# Reading an antibody interface on a Cetobacterium chaperonin

A leucine on a short helix sits in the middle of the modelled binding site on the 10 kDa chaperonin from Cetobacterium, with serines, acidic residues and other hydrophobic side chains nearby. The binder is an antibody Fv, with each chain numbered sequentially. All structures and binding effects here are computed estimates, and none has been measured.

Target sequence: MKIKPIGKRVLVKTINLEEKTSTGIILIQNNEEKNYRIGEIISLSTDSEVNSLFSINDKVIFSKKSGVKINDSSKEQILLNLEEIFGIIEE

Starting design: VH: QVQLVQSGAEVKKPGASVKVSCKASGYTFLDYDMNWVRQAPRQGLEWMGMIVLSRNFTRYAQKFKDRVTMTRDTSTSTVYMELSSLRSEDTAVYYCARDEIYEGLVFIAYWGQGTLVTVSS VL: DIVMTQTPLSLSVTPGQPASISCRSSESLVFIDVYNLLYWYLHKPGQPPQLLIYLASNRFSGVPDRFSGSGSGTDFTLKISRVEAEDVGVYYCMQSYVKPDTFGGGTKVEIK

Predicted starting complex, target first:
């Protein structure tokens, strides 16, 4: 299923940091202990405010309770309204 | 008609800061975003960052994020770009540039006249 | 960051002859299967840059129709059907598909 957001909406894929010992990255992150989630923007609507604030591949933080969850094939995608996005993660 | 008028040329020493202004007229100030782009001598164009004026929200290119600050003054329709810890490599012409909107998409369309900043020891 | 590669680095063109400038992006610039987020600018000596082409193929207001843009995905072309003396300067492509916006290295166009 391909989703094209309309209105003030973006589509994200969820980002989960895996626990791996080979790189020394140990995260106690199953999302059960956090009230937020991180997503990578994979699509945007053609709304000018959305396009002013966000671009493809932006990593955004939002409430765990936010958005419409869309599970297609093996990937979780979340449709978010602009107002549900708390910020853009800088690297 | 859209006009972006920038402050005049500046000469600075390494380690100083510079604050360039860009006064907008001929349109509704908060309806469009403002970018800053620079060009060092014999170099190409380099995007530094932008401010979403309606939200007072800034984004900076990674190269500049620790040294650049972009602000607005809505009462004077003016955007500012401040670059700190100046180095000789920061010698460049600095442009403010306003976005245009087409079918919801935004892109740099109108440019200020440029401000030469010279950093010399 | 998306790398934008322009060729050639410079052109020397007889007045009235065509010119063609290539721009290649390191990633596809296609947005929602419709738009190519690719832009062309001209930087004339002594002037600020000016927008020529937006969304790969649309001429901006006031741009003469001898300028045309084409291409999709990763490969884009700016064509000037008949180069005039006022077209001298450096041409840049730019992408705004992902942040930061990035420019090509420029193509200097001269009259010979």
């Amino acid at each position: 299923m391909k989703i094209k957001p309309i209105g003030k909406r973006v589509l994200v894929k969820t980002i989960n940091l895996e626990e791996k010992t080979s790189t020394g990255i140990i995260l106690i992150q199953n999302n059960e202990e956090k009230n937020y989630r991180i997503g990578e923007i994979i699509s945007l609507s053609t709304d000018s405010e959305v396009n002013s604030l966000f671009s493809i591949n932006d990593k955004v933080i939002f409430s765990k309770k936010s958005g419409v969850k869309i599970n297609d094939s093996s990937k979780e995608q979340i449709l978010l309204n602009l107002e549900e996005i708390f910020g853009i993660i800088e690297e | 008609q859209v006009q972006l008028v920038q402050s005049g040329a500046e000469v600075k020493k390494p380690g100083a800061s510079v604050k360039v202004s860009c006064k907008a007229s001929g349109y509704t100030f908060l309806d469009y975003d403002m970018n800053w782009v620079r060009q060092a001598p014999r170099q190409g164009l380099e995007w530094m960052g932008m401010i979403v004026l309606s939200r007072n929200f800034t984004r900076y290119a990674q190269k500049f994020k620790d040294r650049v600050t972009m602000t607005r003054d809505t009462s004077t329709s003016t955007v500012y770009m401040e670059l700190s810890s100046l180095r000789s490599e920061d010698t460049a012409v600095y442009y403010c540039a306003r976005d245009e909107i087409y079918e919801g998409l935004v892109f740099i369309a109108y440019w200020g006249q440029g401000t030469l900043v010279t950093v010399s020891s | 960051d998306i790398v934008m590669t322009q060729t050639p680095l410079s052109l020397s063109v007889t007045p009235g002859q065509p010119a063609s400038i290539s721009c290649r992006s390191s990633e596809s610039l296609v947005f929602i299967d419709v738009y190519n987020l690719l832009y062309w600018y001209l930087h004339k000596p002594g002037q600020p840059p000016q927008l020529l082409i937006y969304l790969a193929s649309n001429r901006f207001s006031g741009v003469p129709d001898r300028f045309s843009g084409s291409g999709s995905g990763t490969d884009f072309t700016l064509k000037i059907s008949r180069v005039e003396a006022e077209d001298v300067g450096v041409y840049y492509c730019m992408q705004s598909y992902v942040k930061p916006d990035t420019f090509g290295g420029g193509t200097k166009v001269e009259i010979k």

That leucine, target L53, lies against heavy V52 and F57, while the light chain covers target I56 and reaches target K2 and K4. Each round makes one replacement in the parent sequence, meaning the best design so far.

## Around the target's central helix

Round 1 changes R to G at heavy position 59, in CDR-H2. The arginine forms a salt bridge with target D58 and a hydrogen bond to the backbone of target L53. Against the parent sequence, the predicted outcome is a large loss. No reliable pose emerges, plausibly because glycine has no side chain to make either interaction.

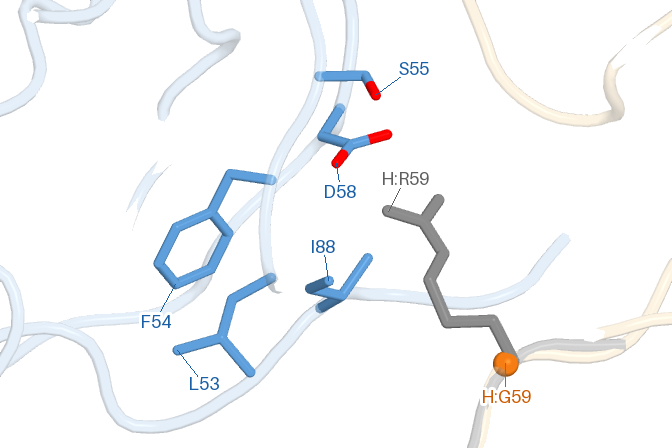
R to G at heavy position 59, overlaid on the parent pose, with the old side chain gray, the new residue orange and target residues including L53 and D58 blue. Only one of the repeated predictions is pictured each time, with dashes for its possible hydrogen bonds; only those that persist from model to model count as bonds in the text.

Round 2 changes K to D at light position 99, in CDR-L3, where the lysine only grazes target S55. Taken on its own, the replacement appears to strongly disfavor predicted binding. The antibody cannot be placed with confidence. So faint a contact does not explain this, though nearby target D58 might repel an aspartate.

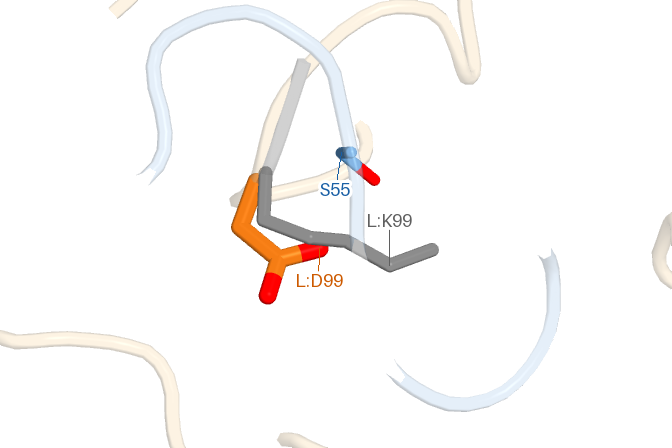
K to D at light position 99, overlaid on the parent pose beside target S55.

Round 3 changes E to R at heavy position 103, in CDR-H3, where the glutamate brushes target T46. The variant's modelled grip loosens sharply. It has no dependable pose, and the contacts leave the cost of this charge reversal unexplained.

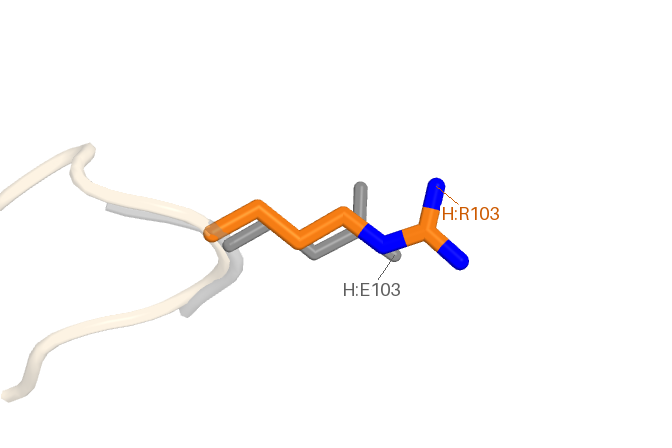
E to R at heavy position 103, overlaid on the parent pose, with no target residue close enough to draw.

Round 4 changes F to A at heavy position 57, in CDR-H2. The ring rests on target L53 and I88. Compared with the parent sequence, computed binding suffers a large loss. The pose becomes uncertain, probably because a methyl group cannot cover two hydrophobic side chains as the ring does.

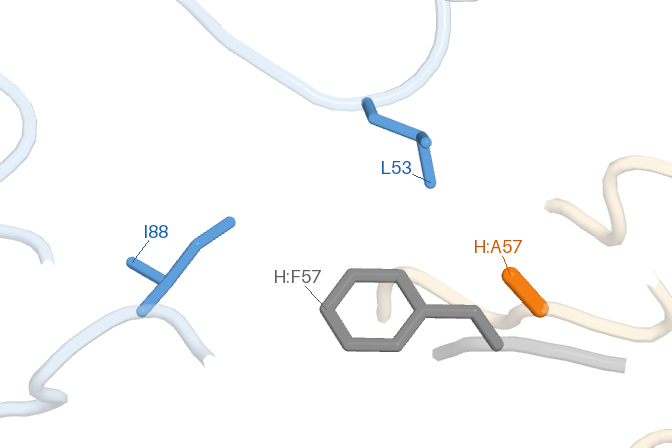
F to A at heavy position 57, with target L53 and I88.

## The salt bridges

Round 5 changes D to Q at light position 33, in CDR-L1. The aspartate pairs with target K2 and K4. By itself, this replacement is predicted to weigh heavily against binding. No convincing complex results. Glutamine can form hydrogen bonds, but two neighboring lysines likely call for a negative charge.

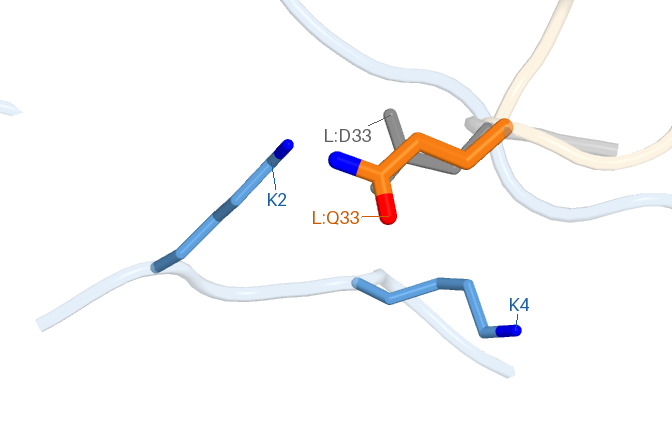
D to Q at light position 33, with target K2 and K4.

Round 6 changes R to F at heavy position 59, whose arginine links target D58 and the L53 backbone. The predicted hold on the target becomes far looser. The pose is unresolved, suggesting that bulk alone cannot stand in for arginine's charge and hydrogen-bond donors.

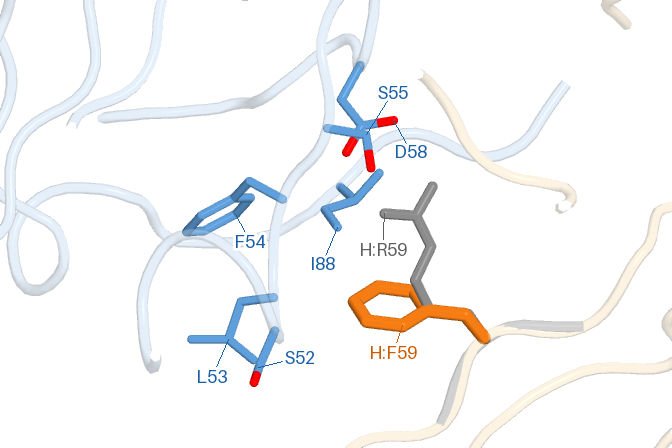
R to F at heavy position 59, overlaid on the parent pose near target L53, D58 and I88.

Round 7 changes R to N at heavy position 55, in CDR-H2. This arginine forms salt bridges with target E49 and E83. The expected result for binding, relative to the parent sequence, is a large loss. There is no trustworthy pose, and asparagine, short and neutral, presumably cannot engage the glutamates in the same way.

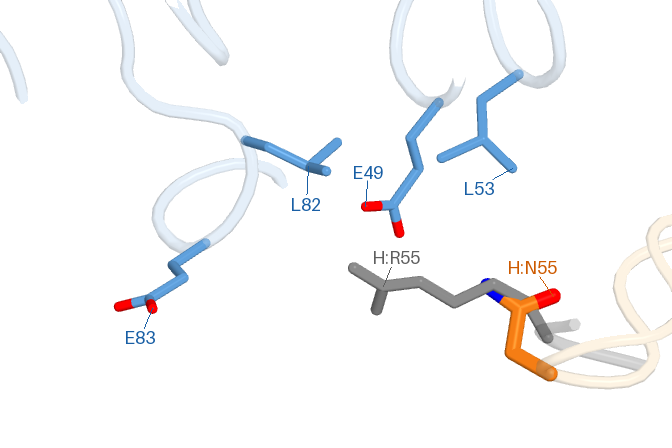
R to N at heavy position 55, with target E49, L53, L82 and E83.

## The light chain around target I56

Round 8 changes F to L at light position 31, in CDR-L1, where the ring lies against target L44 and I56. Considered alone, the replacement appears to favor predicted binding, and this variant becomes the parent sequence.

The leucine contacts only target I56, but other residues draw closer. Heavy G104 gains a backbone-to-backbone hydrogen bond with target S48, heavy L105 meets target T46, and light I32 meets target K4. Heavy R55 loses its salt bridge to target E83. A smaller hydrophobic side chain may let the neighboring loops settle onto the target.

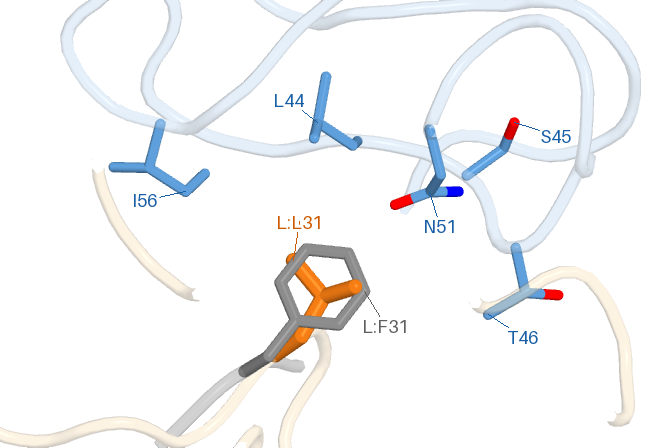
F to L at light position 31, with target L44, T46 and I56.

Round 9 changes V to L at light position 98, in CDR-L3, where valine touches target I56 and N57. The modelled grip loosens, so valine stays. Leucine keeps both contacts, and heavy R55 regains target E83. However, light Y97 loses its backbone hydrogen bond with target I56, and heavy R59 leaves target I88. The longer side chain may nudge CDR-L3 out of position.

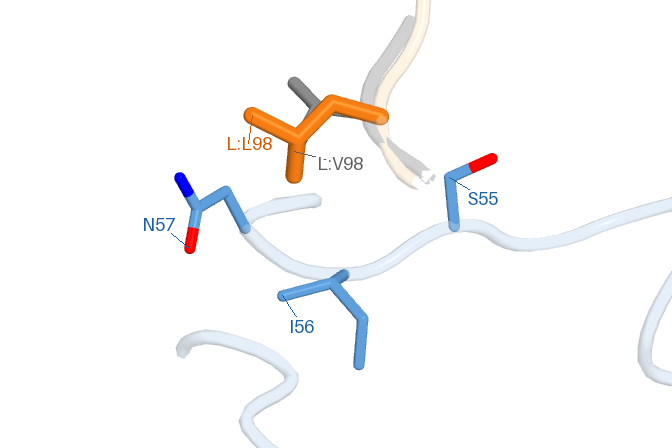
V to L at light position 98, with target S55, I56 and N57.

## The loops facing target T46 to D58

Round 10 changes G to R at heavy position 104, in CDR-H3. The glycine backbone hydrogen-bonds to target N51 and to the backbone of target S48. Set against the parent sequence, the predicted outcome is a large loss.

Arginine keeps the S48 bond and adds packing against target T46 and D47, while light K99 gains a backbone hydrogen bond to target S55. Yet the N51 bond disappears, and heavy R59, light L31 and light I32 lose their packing against target I88, I56 and T46, respectively. Making room for arginine seems to disturb the wider fit.

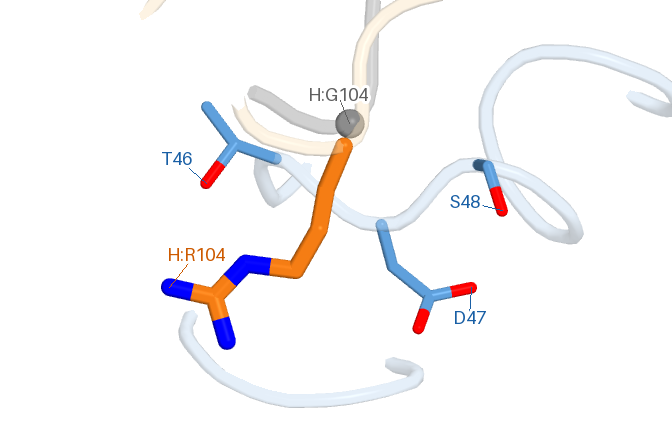
G to R at heavy position 104, with target T46, D47 and S48.

Round 11 changes V to Q at heavy position 106, in CDR-H3, where valine leans on target N51. In isolation, the replacement appears to strongly disfavor computed binding.

Glutamine hydrogen-bonds to the target S48 backbone and touches target S52, and light K99 meets target S55. Meanwhile, heavy I101 loses its packing against target S48, heavy G104 loses its bond to the same residue, and heavy R59 leaves target I88. The new hydrogen bond probably displaces a better arrangement.

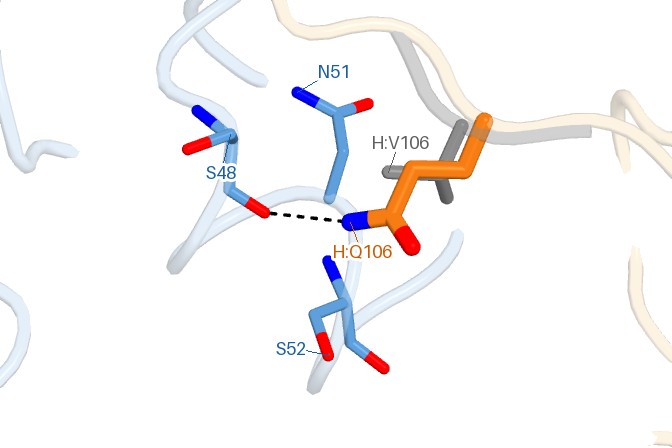
V to Q at heavy position 106, with target S48, N51 and S52.

Round 12 changes R to T at heavy position 59. In this parent sequence, the arginine touches target I88 as well as bonding to D58 and the L53 backbone. The predicted grip slackens greatly. The antibody adopts another pose, in which threonine has no lasting target contact, likely because it lacks the reach and charge to anchor the original one.

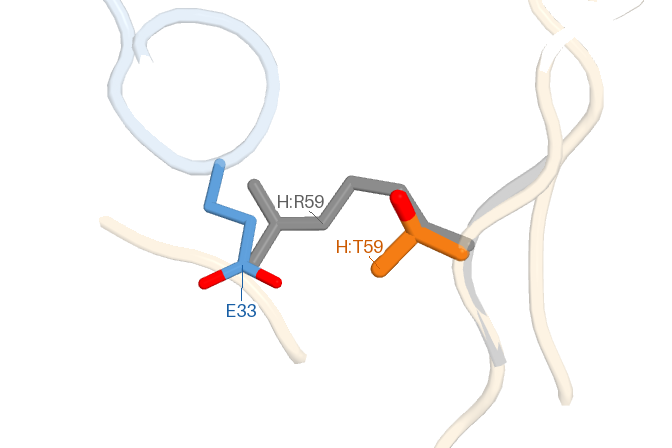
R to T at heavy position 59, with the parent overlaid on the variant's pose near target E33.

Round 13 changes G to L at heavy position 104, whose backbone bonds to target S48 and N51. Relative to the parent sequence, modelled binding shows a large loss. No clear pose is found. Together with the arginine variant, this suggests a need for glycine's small size or backbone flexibility.

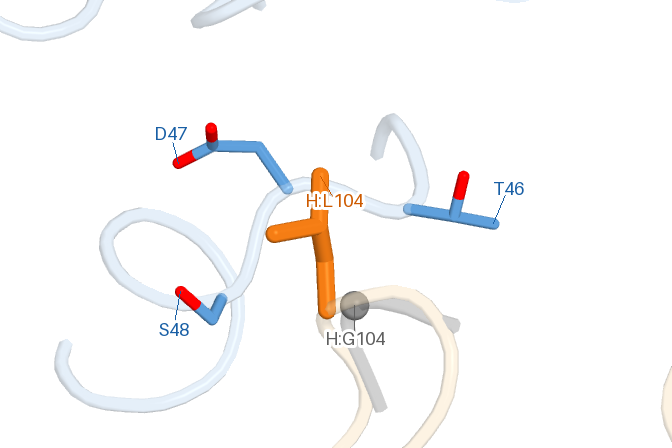
G to L at heavy position 104, overlaid on the parent pose near target T46, D47 and S48.

Round 14 changes R to M at heavy position 59, removing the arginine that contacts target L53, D58 and I88. On its own, the replacement is predicted to disfavor binding. The pose shifts, putting methionine against target E32 and E33. The penalty is milder than for threonine, but a long, flexible side chain apparently cannot preserve the original pose without arginine's charged tip.

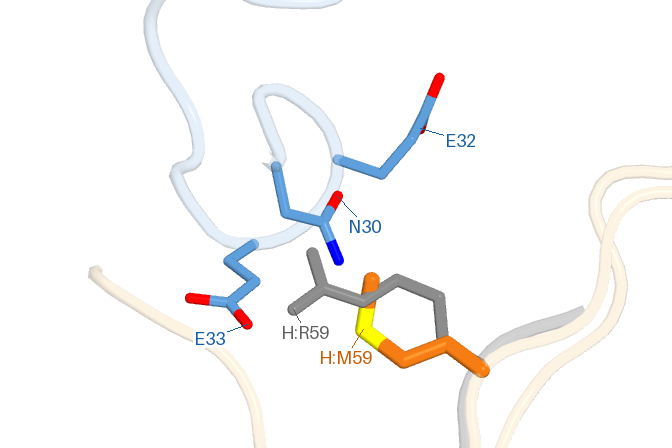
R to M at heavy position 59, with the parent overlaid on the variant's pose near target N30, E32 and E33.

Round 15 changes R to Q at heavy position 59, putting an amide where arginine meets target L53, D58 and I88. The computed hold weakens sharply. The antibody has no well-defined placement. Glutamine can donate hydrogen bonds, so charge and reach are probably what is missing.

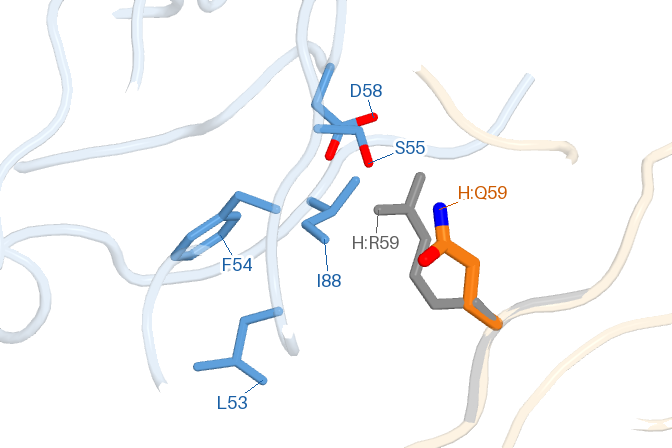
R to Q at heavy position 59, overlaid on the parent pose near target L53, D58 and I88.

Round 16 changes L to K at light position 37, in CDR-L1, where leucine makes no consistent contact with the target. Against the parent sequence, the predicted outcome is a gain, and the replacement is kept. Lysine just brushes target N51, too little to explain the result. A positive charge might suit the acidic residues around that helix.

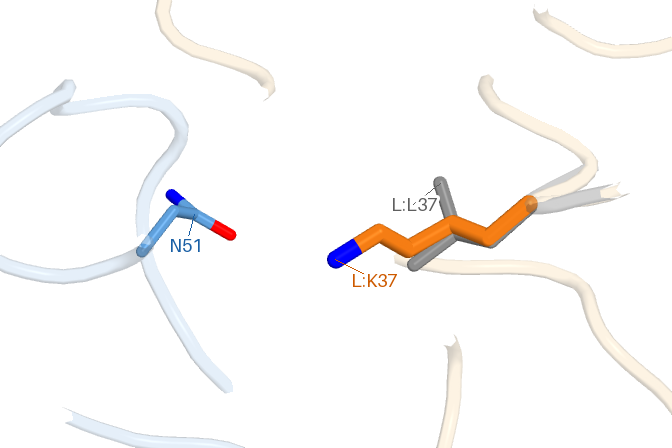
L to K at light position 37, with target N51.

## The whole interface

The best design carries F to L at light position 31 and L to K at light position 37. It ranks far above the start in predicted binding, and its interface is modelled with confidence.

Final design: VH: QVQLVQSGAEVKKPGASVKVSCKASGYTFLDYDMNWVRQAPRQGLEWMGMIVLSRNFTRYAQKFKDRVTMTRDTSTSTVYMELSSLRSEDTAVYYCARDEIYEGLVFIAYWGQGTLVTVSS VL: DIVMTQTPLSLSVTPGQPASISCRSSESLVLIDVYNKLYWYLHKPGQPPQLLIYLASNRFSGVPDRFSGSGSGTDFTLKISRVEAEDVGVYYCMQSYVKPDTFGGGTKVEIK

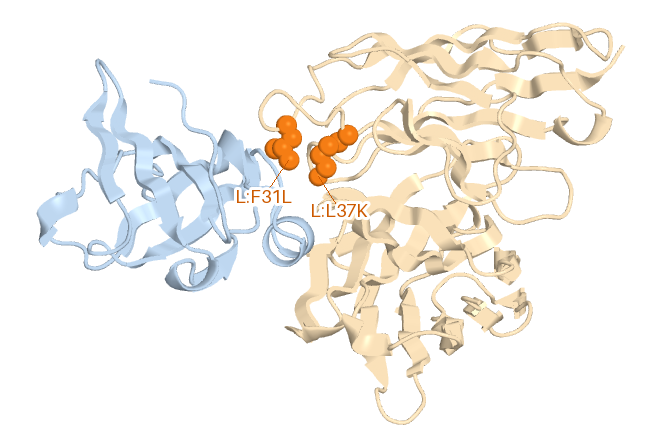
The final complex, with the target pale blue, the binder pale orange and the side chains that differ from the start as orange spheres.

The predictions favor hydrophobic packing flanked by matched charges. Heavy position 57 suits a large hydrophobic side chain over target L53 and I88. Beside it, heavy R55 pairs with target E49 and E83, and heavy R59, which outranks every alternative tried, holds target D58 and the L53 backbone. Light position 33 prefers an acid facing target K2 and K4.

Elsewhere, the predictions favor compact residues: glycine at heavy 104 and valine at heavy 106 against the helix, and leucine at light 31 and valine at light 98 around target I56. At the margins they prefer lysine at light 37 and the existing charges of light K99 and heavy E103. They argue against reversing those charges, neutralizing the salt bridges, trimming heavy F57 or enlarging the compact residues, even when a larger side chain adds contacts of its own.